# Designing an antibody Fv against a Kribbella RidA protein

The target is a RidA family protein from Kribbella: MTISRTNPDGLHSTPGYHHVTKVQADTLIYLAGQCPLAPSGDLAEGGLNGQTAQVIDNILTALAAAGAGPDDVVRTVIYVNSSDRDELGAVWTQLNESPLAPAFASASTLLGVAQLGFTGQLVEIDVTAAL

The starting Fv, with heavy (HC) and light (LC) chains each numbered sequentially: VH: QVQLVQSGAEVKKPGSSVKVSCKASGYTFTADIAHWVRQAPGQGLEWIGYINTGMDFIEYNQKFKDKATITADESTNTAYMELSSLRSEDTAVYYCARWRGGNLYWGQGTLVTVSS VL: DIQMTQSPSTLSASVGDRVTITCSASSSVYQLHWYQQKPGKAPKLLIYTIKTLLSGVPARFSGSGSGTEFTLTISSLQPDDFATYYCHQTSLSSRTFGQGTKVEVK

All structures and binding outcomes here are computed predictions, not measurements.

1. The first variant swaps HC Asn52 to His and LC Tyr30 to Leu, and it is predicted to bind worse. His gives up a hydrogen bond to target Thr93 and instead rests against it, Pro15 and Trp92. Leu keeps the tyrosine's contact with target Glu45 but loses Gly46. Either swap could be responsible, and the starting Fv remains the working design.

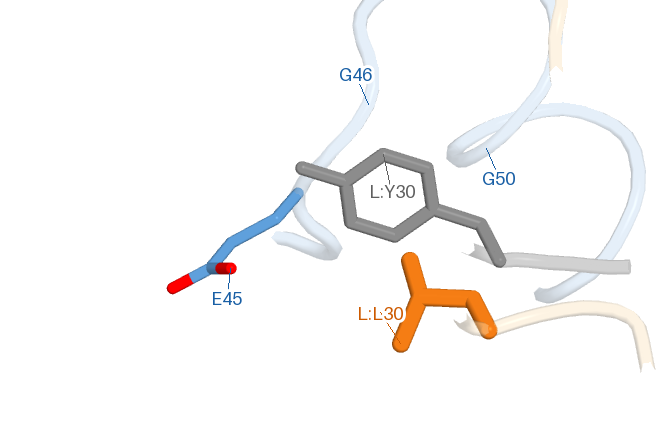
LC Tyr30 to Leu near target Glu45, Gly46 and Gly50, with the old side chain gray, the new one orange and the target blue. Only one of the repeated predictions is pictured each time, with dashes for its possible hydrogen bonds; only those that persist from model to model count as bonds in the text.

2. Once HC Asn103 goes to Arg and HC Leu104 to Ala, the Fv is expected to bind about as before. Neither CDR-H3 position holds a steady target contact, before or after. The neighboring glycines gain backbone hydrogen bonds to target Asn96 and Glu97, while HC Ile33 loses touch with both, perhaps an even trade. Neither swap is kept.

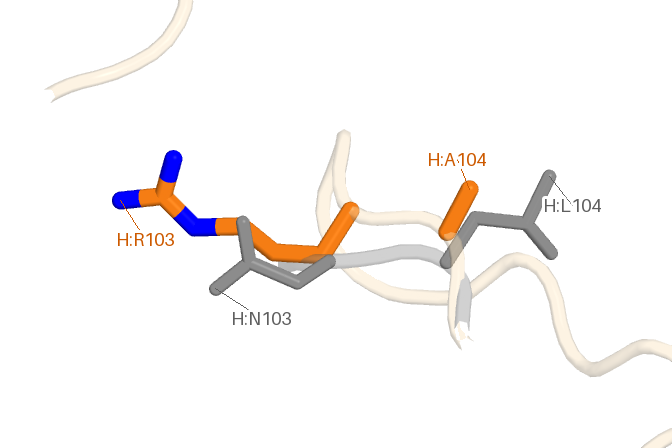
HC Asn103 to Arg and HC Leu104 to Ala, with no target residue close enough to draw.

3. With LC Leu92 to Tyr, predicted affinity improves. The leucine in CDR-L3 had no steady partner, whereas tyrosine lies against target Leu48, Asn49, Ala90 and Gln94 and hydrogen bonds to Gln94. A longer, aromatic side chain with a polar tip seems to suit this partly greasy, partly polar patch. This becomes the working design.

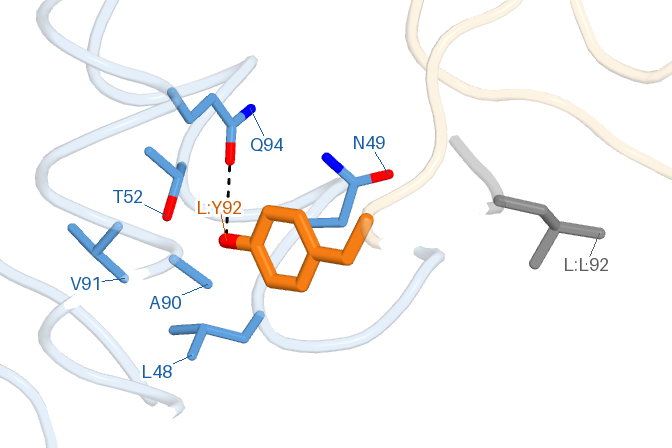
LC Leu92 to Tyr among target Leu48, Asn49, Ala90 and Gln94.

4. Change LC Tyr92 to Phe, and the modelled Fv binds less readily. The ring touches the same target residues, but without the hydroxyl there is no hydrogen bond to Gln94. That bond probably supplies part of tyrosine's advantage, so Tyr stays.

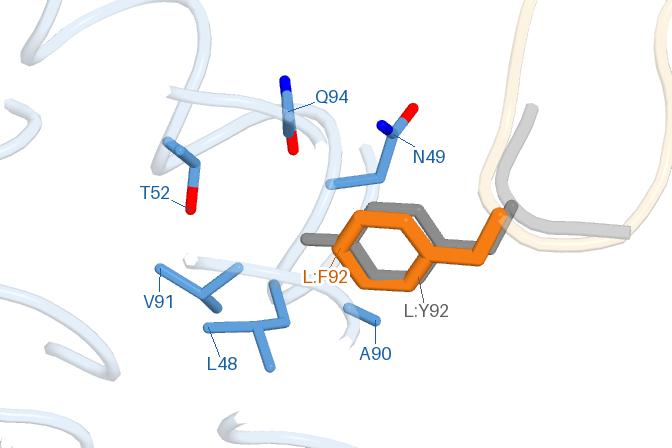
LC Tyr92 to Phe beside target Leu48, Asn49, Ala90 and Gln94.

5. After HC Asn52 to Leu and HC Gly54 to Trp, both in CDR-H2, predicted binding improves. Leu trades the hydrogen bond to target Thr93 for nonpolar contact with Gly89 and Trp92. Trp spreads over target Pro15, Trp92 and Leu110, where glycine only grazed Pro15. The pose shifts, and HC Tyr50 now hydrogen bonds to Thr93. Burying more hydrophobic surface may explain the gain, though the swaps can't be credited separately. Both enter the working design.

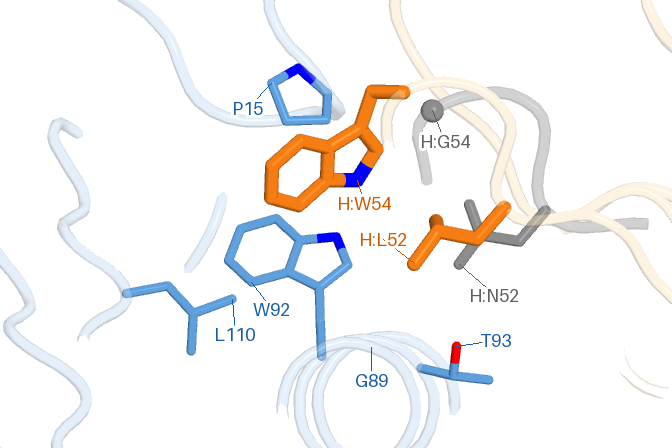
HC Asn52 to Leu and HC Gly54 to Trp near target Pro15, Gly89, Trp92, Thr93 and Leu110.

6. Should the Fv carry HC Gly102 to Leu, its predicted affinity falls sharply. The glycine only brushed target Ala101. Leu reaches target Pro99, but LC Thr49 and LC Thr52 lose their hold on that proline. The new side chain may crowd them out, or CDR-H3 may need glycine's flexibility. Gly stays.

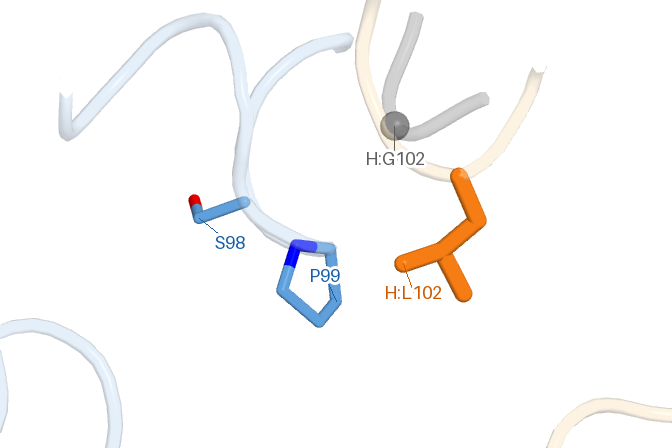
HC Gly102 to Leu beside target Ser98 and Pro99.

7. Here's the prediction for HC Phe57 to Tyr with LC Tyr30 to Thr: much worse binding. HC Phe57 lay against target Asp86, Gly89 and Ala90, and its replacement finds no steady contact. LC Tyr30 covered target Gly46 and Gly50, while the shorter Thr only skims Glu45 and Gly50. The pose shifts too. Glycines leave flat surfaces for rings to rest on, and losing both resting places plausibly explains the drop. The pair is discarded.

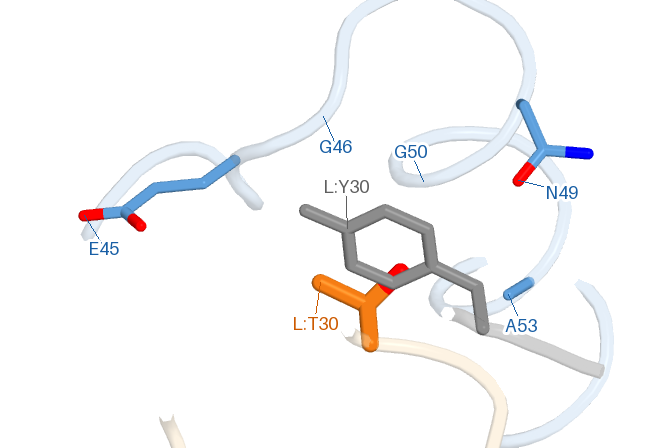
LC Tyr30 to Thr near target Glu45, Gly46 and Gly50.

8. Once HC Ile33 becomes Tyr, the Fv is expected to bind more loosely. The CDR-H1 isoleucine touched target Thr93 and Glu97, and tyrosine keeps only Glu97. A compact, branched side chain probably fits against this helix better than a long ring. Ile stays.

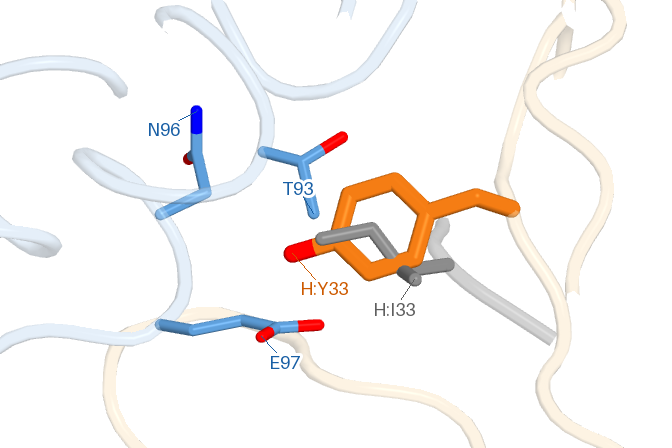
HC Ile33 to Tyr beside target Thr93, Asn96 and Glu97.

9. With HC Leu52 to Asp, predicted affinity is greatly diminished. Asp hydrogen bonds to target Thr93 but abandons Gly89 and Trp92. The pose shifts, HC Tyr50 loses its own bond to Thr93, and HC Trp54 leaves target Leu110. A charge is probably costly beside this hydrophobic surface, and the working design keeps Leu.

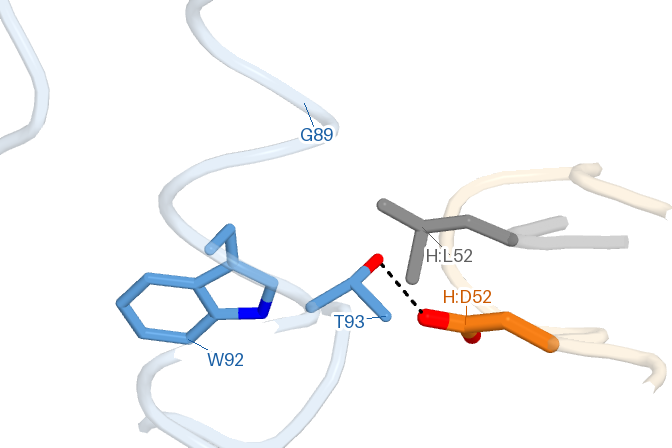
HC Leu52 to Asp near target Gly89, Trp92 and Thr93.

10. Change HC Thr30 to Gly, and the modelled Fv binds about as before. The threonine touched target Thr14 and hydrogen bonded to the backbone of Thr14 and Gly16, while glycine only grazes that loop. Those bonds apparently add little, perhaps because water can replace them. The swap is not kept.

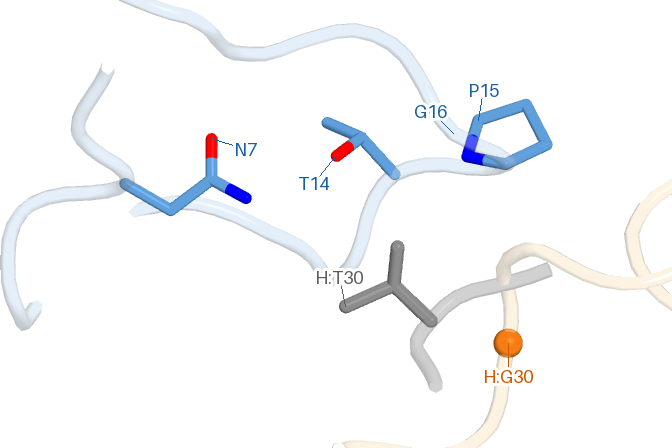
HC Thr30 to Gly beside target Thr14, Pro15 and Gly16.

11. After HC Trp99 to Phe and LC Tyr48 to Glu, predicted binding deteriorates badly. Phe still touches target Glu97 but lacks the indole NH that hydrogen bonded to it. The new framework glutamate keeps the tyrosine's contacts with target Ser98 and Pro99 but loses Glu97, which it may repel. LC Tyr92 also sheds much of its packing. The blame can't be divided, and neither swap survives.

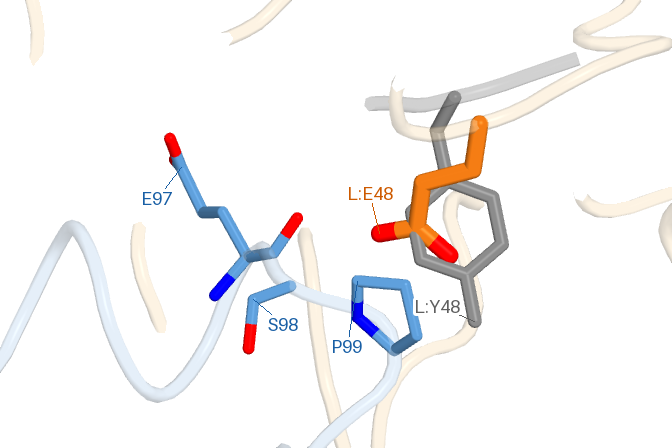
LC Tyr48 to Glu beside target Glu97, Ser98 and Pro99.

12. Should the Fv carry HC Leu52 to Tyr and HC Phe57 to Ser, its affinity is expected to fall steeply. Tyr leaves target Gly89 for Pro15, Trp92 and Thr93, hydrogen bonding to Trp92 and the Pro15 backbone. Ser loses the phenylalanine's contacts with target Asp86, Gly89 and Ala90. The pose shifts, pulling HC Trp54 off target Trp92 and Leu110. The new bonds apparently can't repay the lost packing, and the working design stands.

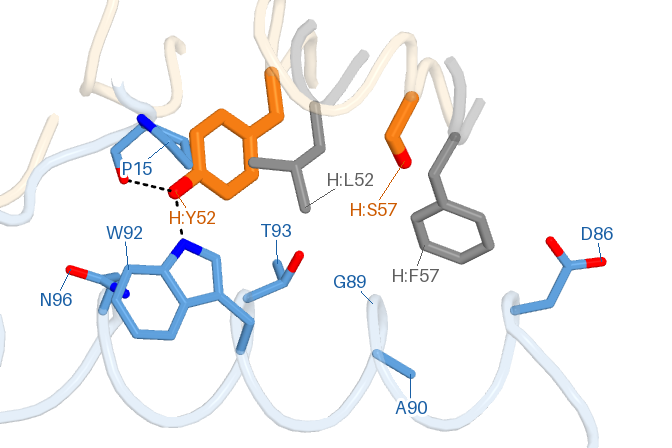
HC Leu52 to Tyr and HC Phe57 to Ser near target Pro15, Asp86, Gly89, Ala90, Trp92 and Thr93.

13. Here's the prediction for HC Trp54 to Gly with LC Leu54 to Tyr: better binding. Gly gives up the tryptophan's packing against target Pro15, Trp92 and Leu110, only brushing Thr14 and Pro15. LC position 54 has no steady target contact with either residue. Elsewhere, HC Met55 reaches target Pro15, HC Ile33 reaches Asn96, and HC Glu74 hydrogen bonds to Ser13. Removing bulk may let the heavy chain settle, but the contacts don't clearly explain the gain. Both swaps join the working design.

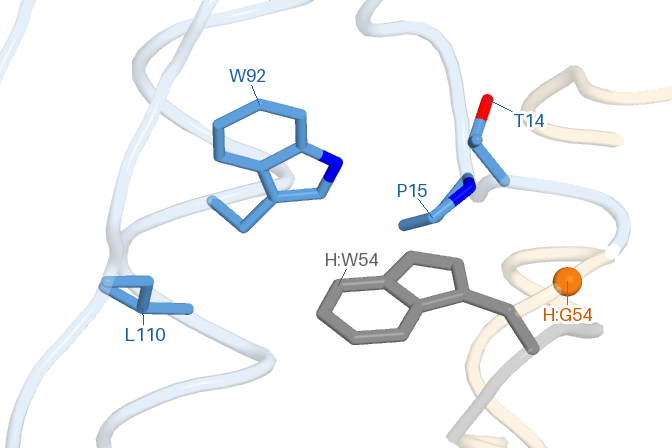
HC Trp54 to Gly near target Thr14, Pro15, Trp92 and Leu110.

14. Once HC Tyr50 goes to Gly and LC Arg95 to Lys, the modelled Fv binds far more loosely. Gly loses the tyrosine's packing and hydrogen bond with target Thr93. Lys keeps the positive charge but not the salt bridge to target Glu97, perhaps lacking arginine's reach and forked tip. The pose shifts, and new CDR-H3 hydrogen bonds don't appear to compensate. Both swaps are dropped.

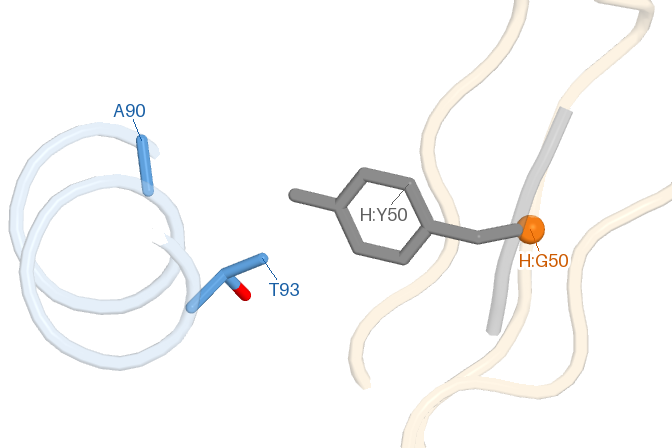
HC Tyr50 to Gly beside target Ala90 and Thr93.

15. With HC Phe57 to Trp and LC Arg95 to Met, predicted affinity is much reduced. The larger ring moves from target Asp86, Gly89 and Ala90 to Arg85, Leu88 and Gly89. Uncharged Met cannot form the salt bridge to target Glu97. That bridge is a likely factor, though the ring may matter too. Neither swap is kept.

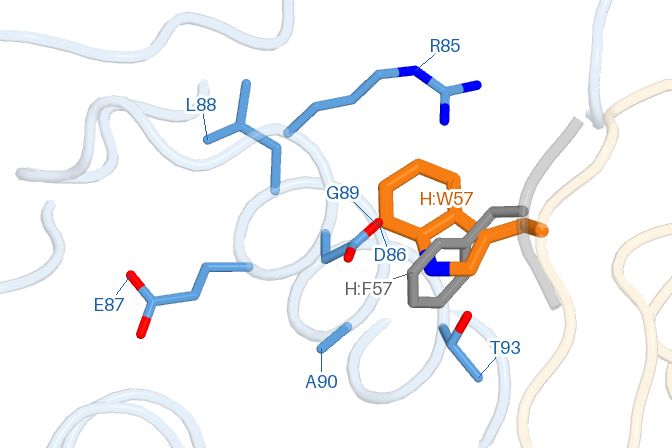
HC Phe57 to Trp near target Arg85, Asp86, Leu88, Gly89 and Ala90.

The best design overall is variant 13, predicted to bind far better than the start. It carries HC Asn52 to Leu, LC Leu54 to Tyr and LC Leu92 to Tyr, with HC position 54 back at Gly.

Its sequence: VH: QVQLVQSGAEVKKPGSSVKVSCKASGYTFTADIAHWVRQAPGQGLEWIGYILTGMDFIEYNQKFKDKATITADESTNTAYMELSSLRSEDTAVYYCARWRGGNLYWGQGTLVTVSS VL: DIQMTQSPSTLSASVGDRVTITCSASSSVYQLHWYQQKPGKAPKLLIYTIKTLYSGVPARFSGSGSGTEFTLTISSLQPDDFATYYCHQTSYSSRTFGQGTKVEVK

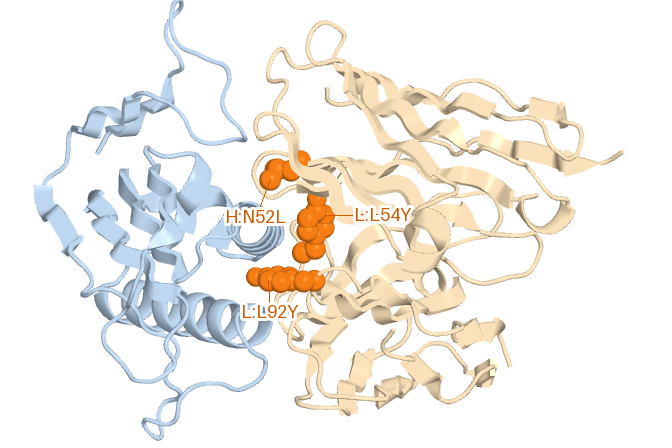
The final complex, with the target pale blue, the Fv pale orange and side chains that differ from the start as orange spheres.

The predictions favor a binder that covers the target helix from Arg85 to Glu97. The clearest preferences come from single swaps: Tyr at LC 92, with its hydroxyl on target Gln94; nonpolar Leu at HC 52 against Trp92; compact Ile at HC 33 against Thr93; and Gly at HC 102.

Paired swaps suggest, less firmly, keeping HC Tyr50 on target Thr93, HC Phe57 over Gly89 and Ala90, and LC Tyr30 over Gly46 and Gly50. Around target Glu97, they favor LC Arg95 for its salt bridge, with aromatic HC Trp99 and LC Tyr48 nearby.

The predictions disfavor an acid at HC 52, and possibly at LC 48, along with added bulk at HC 33 or HC 102. More contact is not always better: HC Trp54 and the hydrogen bonds of HC Thr30 both appear dispensable.